# Substitutions in a minibinder against RsmD

The target is the bacterial 16S rRNA (guanine(966)-N(2))-methyltransferase RsmD.

Target sequence: MRIVAGSARGRRLVSPKDDSIRPTADRVKEAIFSIIGPCIHSSYVLDLFAGTGSLGLEAISRGAEFVTFVEKNPGSLKVLRENIKLAGFAAQSEVLSIDALRALKGFNRANRLFDLIFIDPPYGDNLYEKTLFSIDRYGIIRNGGLIIIEHPHWLGLDGIFKRFVPVKNKKYGSTAISILTRRDDNEDSSISGKF

Starting binder sequence: MRRRMSDEDLARAAEELRRLFESGEISDESVRRLIERAAEYDDDDALFALFKEFRKAVERYQPEDSDRWIDLFMDIASEAARRLARRRR

Co-folded model of the target and the binder:
């Protein structure tokens, strides 16, 4: 596993050997950063289900200002911390070893806002919708910010929360990437009856 | 403070929302009062469960106004989160 582009391009990272840690496939990572590339520079990024840190570390390498990594699994945390060290990005990284939904509540209390949020949770019934519900409720994504979701291709996430407008949906085998933007609160909507 | 909403309390709130929609006597204020009360429990799982029941009721009884009702729910939930955050600072 390696950083693909930016200041740490080619830096090798620890690849997980056990099934409890599933890194984002290189094909999917390249697709994500091709789409969001214009938005990365100087951005404040949340890697909400960080795993190995592959997405968040790639963002720092490509010019993100700071990444907050959230991960609660001890094995994943060990890999994540080692990868931050290997990438040389300790000064641009914060690791929170807590549940993702608890982190979101904490960010609300601290008035934290993010420009980009990565969501790639463990496979579960309500976790995608619940996470989006919490992000919307706690208001921790800035207007015009992007939410990037790696999810099973059959899961529909568009239109569930009207503050989150779809930017892109791409399928890569059994996996899909959905990118949503946080609509500006003051933007006039062409869709009658909304707001 | 982690005050949990009992399964019975959640079911009662969901049923009251359903009845308001079904009767046609629903108003923004009646919805606001119910959601605000649930949100004060500071129980994320319960509030999300209530949101899902609310969405079902809206889809069943007022699907043409779904976007507005969903936005109202989220506005109220966000306002409550900010109030709770201020009380804990």
């Amino acid at each position: 596993m390696r950083i693909v582009a930016g200041s740490a391009r080619g830096r090798r990272l620890v690849s997980p050997k056990d099934d409890s840690i599933r890194p984002t496939a290189d094909r999917v990572k390249e697709a994500i950063f091709s789409i969001i590339g214009p938005c990365i520079h100087s951005s404040y990024v949340l890697d909400l289900f960080a795993g190995t840190g592959s997405l968040g570390l790639e963002a720092i390498s490509r010019g993100a200002e700071f990444v907050t990594f959230v991960e609660k699994n001890p094995g994943s945390l060990k890999v994540l911390r080692e990868n931050i060290k290997l990438a040389g990005f300790a000064a641009q990284s914060e690791v929170l070893s807590i549940d993702a939904l608890r982190a979101l509540k904490g960010f609300n209390r601290a008035n934290r806002l993010f420009d980009l949020i990565f969501i790639d949770p463990p496979y579960g019934d309500n976790l995608y919708e619940k996470t989006l519900f919490s992000i919307d409720r706690y208001g921790i994504i800035r207007n015009g910010g992007l939410i990037i979701i790696e999810h099973p291709h059959w899961l529909g996430l568009d239109g569930i929360f009207k503050r989150f407008v779809p930017v892109k949906n791409k399928k890569y085998g059994s996996t899909a990437i959905s990118i949503l933007t946080r609509r500006d609160d003051n933007e006039d909507s062409s869709i009658s009856g909304k707001f | 403070m982690r005050r949990r909403m009992s399964d019975e309390d959640l079911a009662r709130a969901a049923e009251e929302l359903r009845r308001l929609f079904e009767s046609g006597e629903i108003s923004d204020e009646s919805v606001r009062r119910l959601i605000e009360r649930a949100a004060e429990y500071d129980d994320d799982d319960a509030l999300f469960a209530l949101f899902k029941e609310f969405r079902k009721a809206v889809e069943r009884y007022q699907p043409e106004d779904s976007d507005r009702w969903i936005d109202l729910f989220m506005d109220i939930a966000s306002e409550a989160a900010r109030r709770l955050a201020r009380r804990r600072r």

All structures and binding effects described here are computed predictions, not measurements.

## 1. p.Asp45Asn

The starting binder is the first reference, and its Asp45, in helix 3, forms a salt bridge with target Lys130. The binder with p.Asp45Asn is predicted to underperform the reference. Asn45 still hydrogen-bonds to Lys130, but a neutral amide probably holds the lysine less firmly than a carboxylate does. Other contacts shift too, including loss of the bridge from binder Asp44 to target Lys105. Asp45 stays.

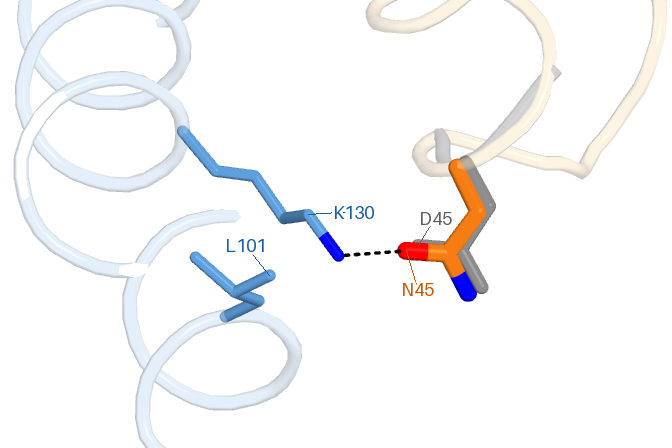
The p.Asp45Asn site, with the old side chain in gray, the new one in orange, and target Leu101 and Lys130 in blue. In every panel, a dashed line is a polar contact in that particular model; the description keeps to bonds found in a majority of the models.

## 2. p.Asp44Lys

Binder Asp44, in helix 3, pairs with target Lys105 and Arg137 and hydrogen-bonds to target Tyr138. Given p.Asp44Lys, predicted binding drops sharply. No reliable bound arrangement emerges, plausibly because the substitution puts a positive charge between positive target side chains. The reference keeps Asp44.

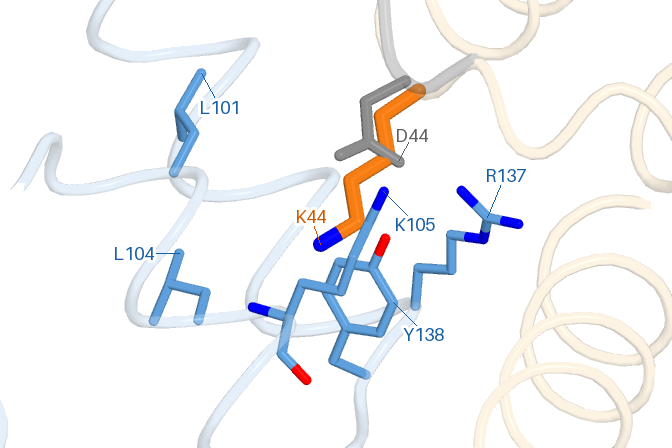
The p.Asp44Lys variant laid onto the reference pose, near target Lys105, Arg137 and Tyr138.

## 3. p.Leu47Lys

Leu47, in binder helix 3, rests against target Phe133 and Arg137. Applied to this binder, p.Leu47Lys is predicted to be highly detrimental to binding. The variant cannot be placed on the target with confidence and is set aside. Burying a charge beside an aromatic ring and an already positive arginine is the likely cost.

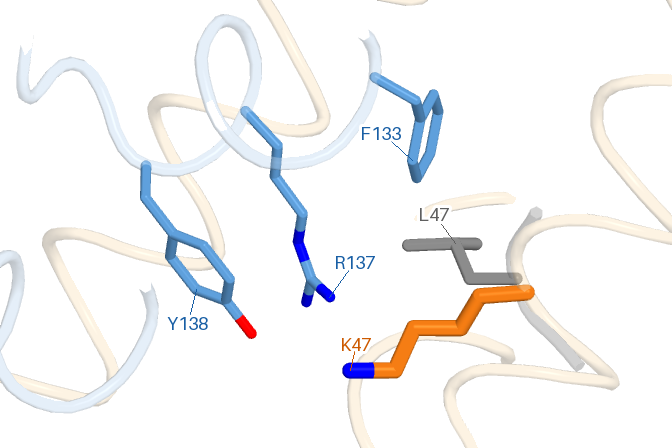
The p.Leu47Lys variant overlaid on the reference pose, with target Phe133, Arg137 and Tyr138.

## 4. p.Phe48Arg

Binder Phe48, also in helix 3, lies against target Glu129, Lys130 and Phe133. Modelled binding of the p.Phe48Arg variant is far weaker than that of the reference. Its position on the target is uncertain. A flat, nonpolar ring presumably covers Phe133 and the neighboring side-chain carbons better than a flexible, charged arginine can. Phe48 is retained.

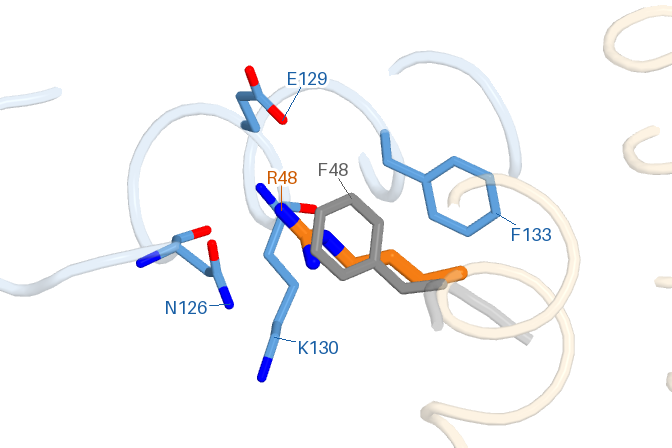
The p.Phe48Arg variant laid onto the reference pose, with target Asn126, Glu129, Lys130 and Phe133.

## 5. p.Arg55Asn

Arg55 extends from binder helix 3 to form a salt bridge with target Glu129. The p.Arg55Asn substitution greatly weakens the predicted interaction. There is no dependable complex to inspect, but asparagine probably lacks both the reach and the charge to replace that bridge. Arg55 stays.

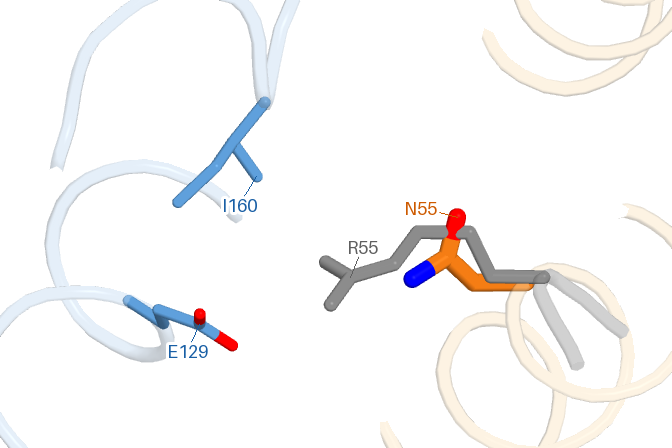
The p.Arg55Asn variant superimposed on the reference pose, beside target Glu129 and Ile160.

## 6. p.Ala77Glu

Ala77, in binder helix 4, sits against target Arg137 and hydrogen-bonds to it through the backbone. With p.Ala77Glu, computed binding weakens severely. No trustworthy placement is found. Although glutamate could in principle pair with arginine, this close approach may leave no room for a long side chain. The reference keeps Ala77.

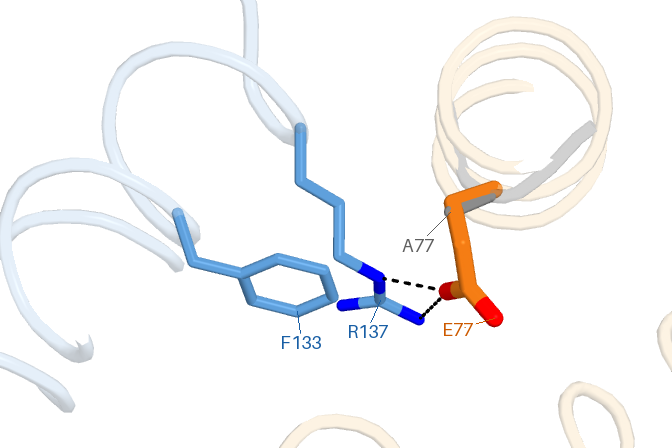
The p.Ala77Glu site with target Phe133 and Arg137.

## 7. p.Arg55Leu

This variant replaces binder Arg55, the partner of target Glu129, with a nonpolar residue well suited to helices. The binder with p.Arg55Leu is predicted to fall far short of the reference. Its bound geometry is unresolved, and it is not kept. Hydrophobic bulk and helix preference apparently cannot stand in for the charge pair.

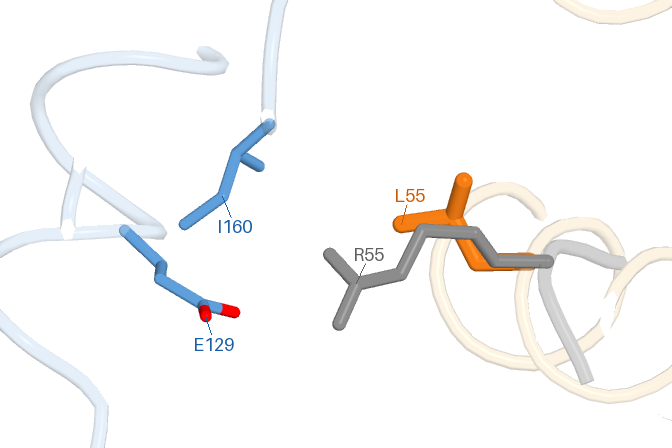
The p.Arg55Leu variant laid onto the reference pose, with target Glu129 and Ile160.

## 8. p.Ala85Gly

Binder Ala85, late in helix 4, touches target Arg109. Given p.Ala85Gly, predicted binding drops. Gly85 makes no consistent target contact, and the hydrogen bond from binder Arg89 to target Asn111 disappears. Removing the methyl group probably costs packing and may loosen the end of the helix. Ala85 stays.

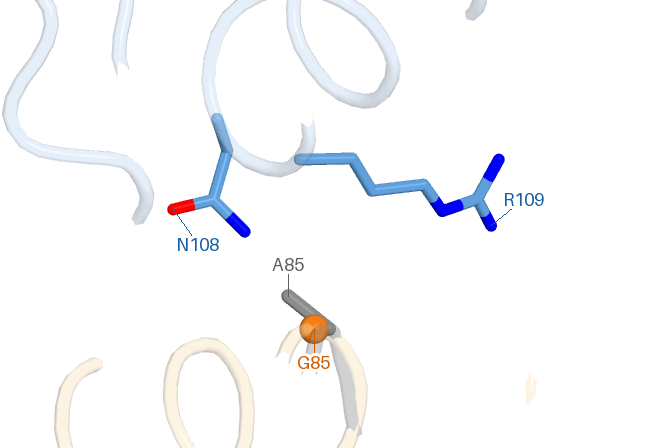
The p.Ala85Gly site with target Asn108 and Arg109.

## 9. p.Asp71Glu

Asp71, in binder helix 4, grazes target Lys162, Arg163 and Arg183. Applied here, p.Asp71Glu is predicted to be beneficial for binding. Glu71 lies along Lys162 and forms a salt bridge with Arg183. The extra methylene seems to bring the same negative charge within reach of this basic patch. This variant becomes the reference.

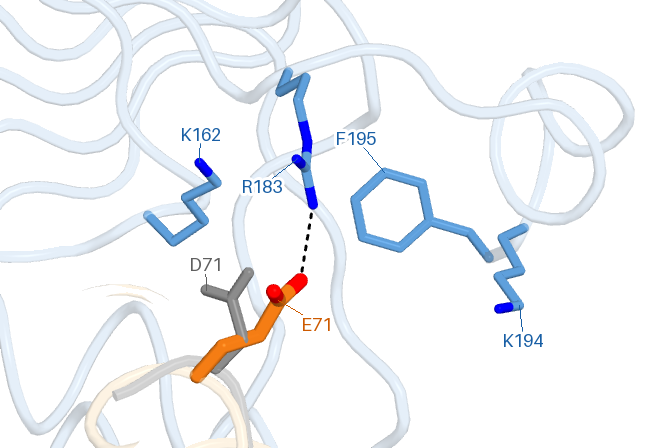
The p.Asp71Glu site with target Lys162, Arg183, Lys194 and Phe195.

## 10. p.Asp67Asn

Binder Asp67, a helical turn from Glu71, makes a salt bridge with target Lys162. Computed binding of the p.Asp67Asn variant is weaker than that of the reference. Asn67 only brushes the lysine. Since the two side chains are similar in size, the missing charge is the likely cause. Asp67 is retained.

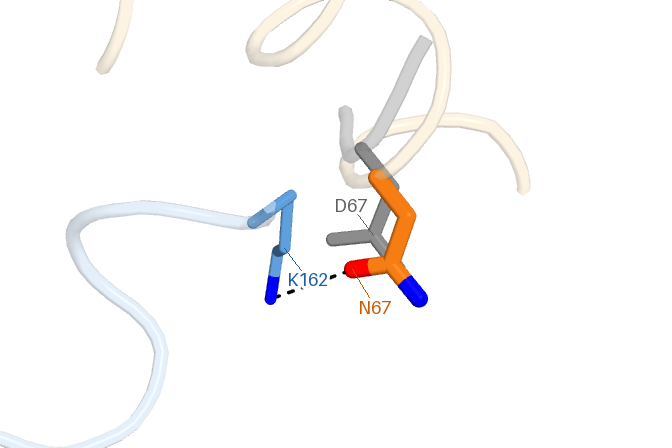
The p.Asp67Asn site with target Lys162.

## 11. p.Arg55His

Here an imidazole ring replaces the binder arginine that pairs with target Glu129. The p.Arg55His substitution greatly weakens the modelled interaction. The binder finds no well-defined position on the target. Histidine is shorter and mostly uncharged at neutral pH, so it probably cannot sustain the bridge. The reference is unchanged.

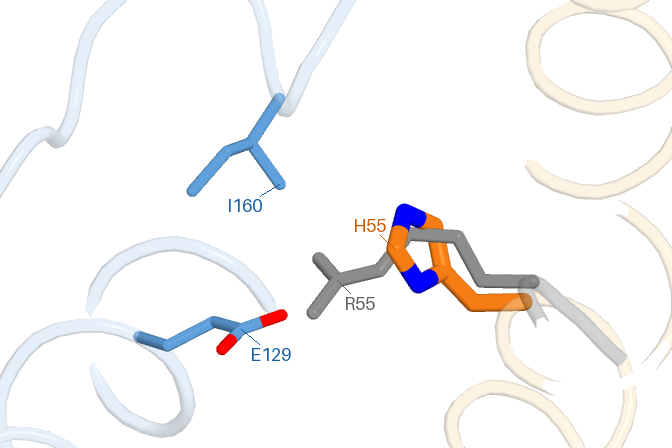
The p.Arg55His variant overlaid on the reference pose, with target Glu129 and Ile160.

## 12. p.Arg55Gln

Glutamine puts a fairly long, polar side chain where binder Arg55 meets target Glu129. With p.Arg55Gln, predicted binding weakens sharply. Gln55 has only a glancing contact with target Ile160, the binder shifts, and the backbone hydrogen bond from binder Ala77 to target Arg137 is lost. Together with the other neutral replacements, this suggests that the salt bridge helps position the whole binder. Arg55 stays.

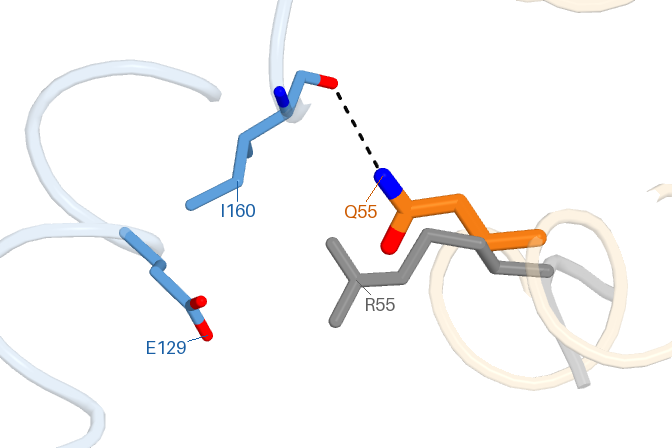
The p.Arg55Gln site with target Glu129 and Ile160.

## 13. p.Leu47Ala

This substitution trims binder Leu47, which contacts target Phe133 and Arg137, to a methyl side chain. The binder with p.Leu47Ala is predicted to outbind the reference. Ala47 still touches Phe133 but not Arg137, which also loses its hydrogen bond to the backbone of binder Ala77 and its contact with binder Ala81.

These losses do not explain the gain. One possibility is that alanine eases crowding near Arg137 without adding the charge that lysine brings. This variant, carrying Ala47 and Glu71, becomes the reference.

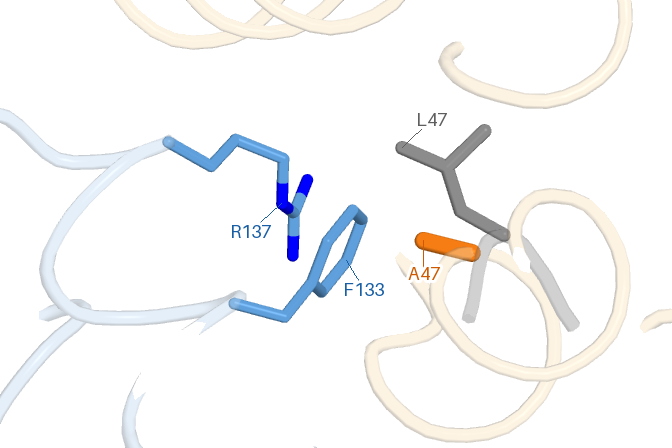
The p.Leu47Ala site with target Phe133 and Arg137.

## 14. p.Ser78Gln

Ser78, in binder helix 4, hydrogen-bonds to the backbone of target Asp136 and Arg137 and leans on Arg137. Given p.Ser78Gln, predicted binding stays about level. Gln78 keeps the Asp136 bond and the Arg137 packing, though not the bond to the Arg137 backbone. The site appears to accept a longer polar residue without benefiting from it, and Ser78 is retained.

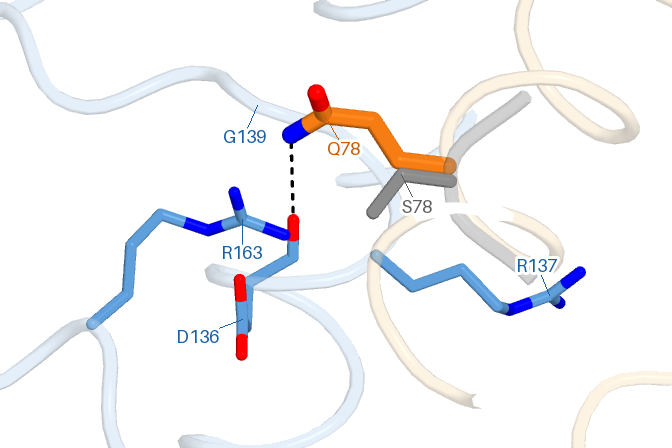
The p.Ser78Gln site with target Asp136, Arg137, Gly139 and Arg163.

## 15. p.Asp42Phe

Binder Asp42, in the loop before helix 3, forms salt bridges with target Lys105 and Arg109, and its backbone hydrogen-bonds to Lys105. The p.Asp42Phe substitution is predicted to be strongly detrimental to binding. Phe42 merely skims target Arg137. Binder Asp44 also loses its bridge to Lys105, and binder Ala77 its contact with Arg137. An aromatic ring cannot pair with these charges as a carboxylate does, which probably leaves the loop unanchored. Asp42 stays.

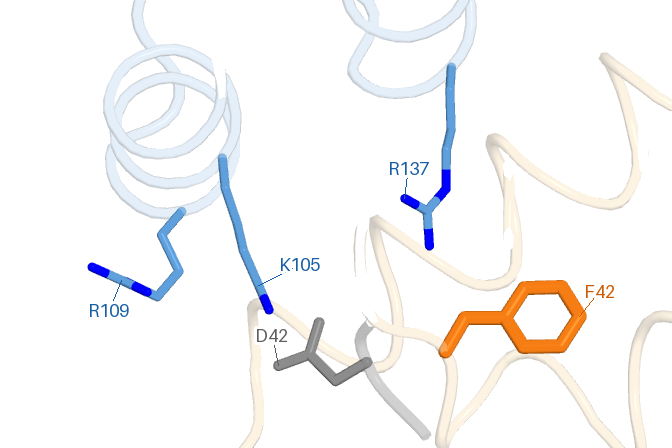
The p.Asp42Phe site with target Lys105, Arg109 and Arg137.

## 16. p.Lys52Gln

Lys52, in binder helix 3, makes light contact with target Asn126. Expected binding of the p.Lys52Gln variant is roughly on par with that of the reference. Gln52 has a similarly faint contact, now with target Glu129, suggesting a peripheral position where neither residue contributes much. The reference keeps Lys52.

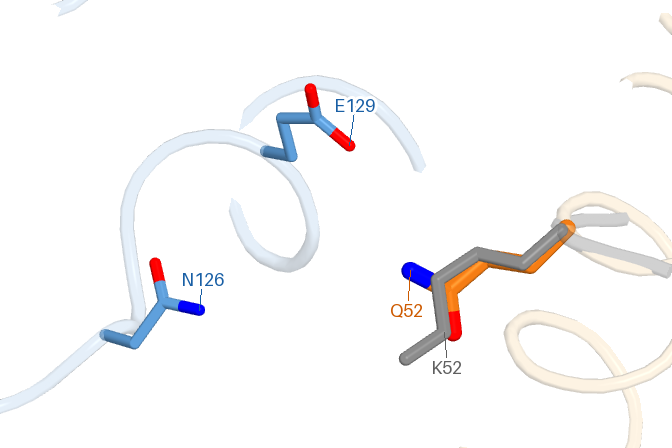
The p.Lys52Gln site with target Asn126 and Glu129.

## 17. p.Ala77Lys

In the current reference, binder Ala77 still nestles against target Arg137. The p.Ala77Lys substitution severely weakens the predicted interaction. No credible complex results. Repulsion from Arg137 may contribute, but glutamate also fares badly here, so lack of space for a long, charged side chain is the simpler inference. Ala77 stays.

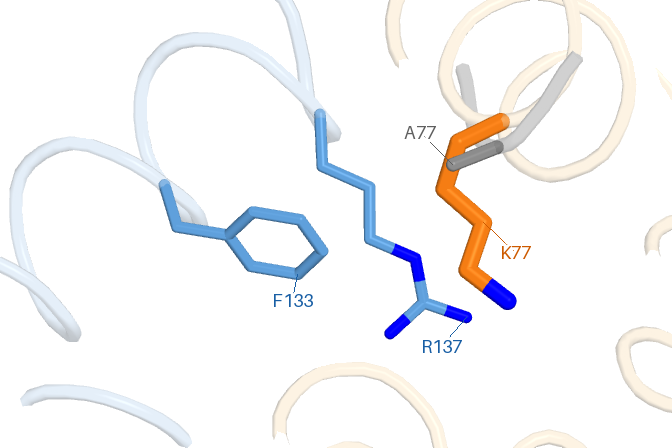
The p.Ala77Lys site with target Phe133 and Arg137.

## 18. p.Glu71Asp

Binder Glu71 contacts target Lys162 and pairs with target Arg183. This variant restores the original aspartate, now alongside binder Ala47. With p.Glu71Asp, computed binding weakens. Asp71 touches Lys162 but makes no bridge to Arg183, supporting the idea that side-chain length matters here. Glu71 is retained.

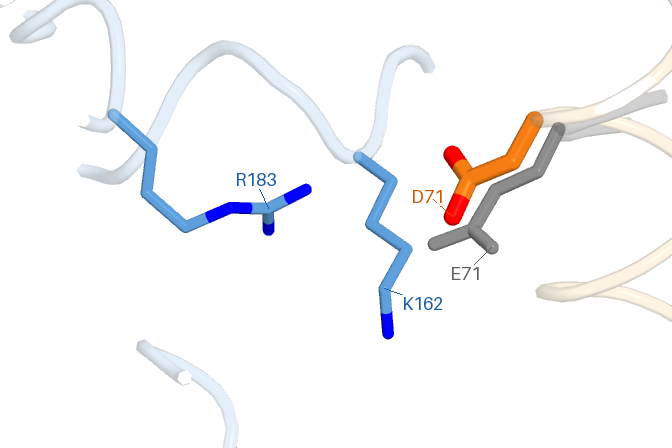
The p.Glu71Asp site with target Lys162 and Arg183.

## The final design and what the target favors

The best design carries p.Leu47Ala and p.Asp71Glu. It is predicted to bind better than the starting binder, and its interface is modelled with confidence.

Final binder sequence: MRRRMSDEDLARAAEELRRLFESGEISDESVRRLIERAAEYDDDDAAFALFKEFRKAVERYQPEDSDRWIELFMDIASEAARRLARRRR

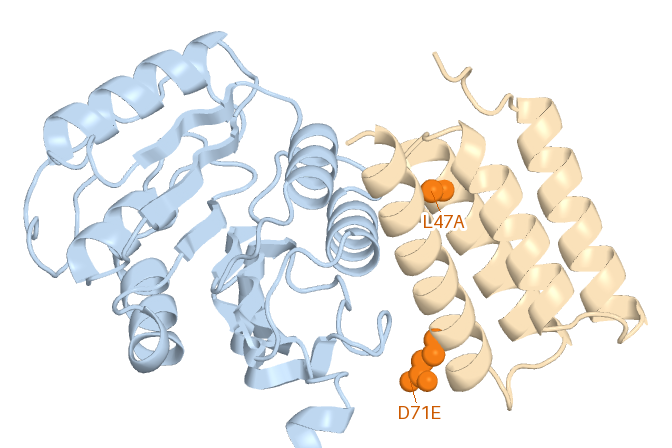
The whole final complex, with the target in pale blue, the binder in pale orange, and the substituted side chains Ala47 and Glu71 as orange spheres.

The predictions favor a nonpolar center on binder helices 3 and 4, where Ala47, Phe48, Phe51, Phe73 and Met74 surround target Phe133. Of these, only positions 47 and 48 are varied: alanine is preferred to leucine at 47, and phenylalanine is strongly preferred to arginine at 48. Alanine also suits binder position 77, against target Arg137, and position 85, against target Arg109.

Around this center, the predictions favor complementary charges with enough reach. Binder Asp42, Asp44 and Asp45 meet the basic surface formed by target Lys105, Arg109, Lys130 and Arg137. Binder Asp67 pairs with target Lys162, and position 71 needs the length of glutamate to pair with target Arg183. Opposite target Glu129, binder Arg55 is far better than every replacement tried. Binder positions 52 and 78 are more forgiving, each accepting glutamine with little change.

The changes to avoid, by these predictions, are neutralizing or reversing the paired charges, putting long charged side chains at binder positions 47, 48 or 77, and placing glycine at 85.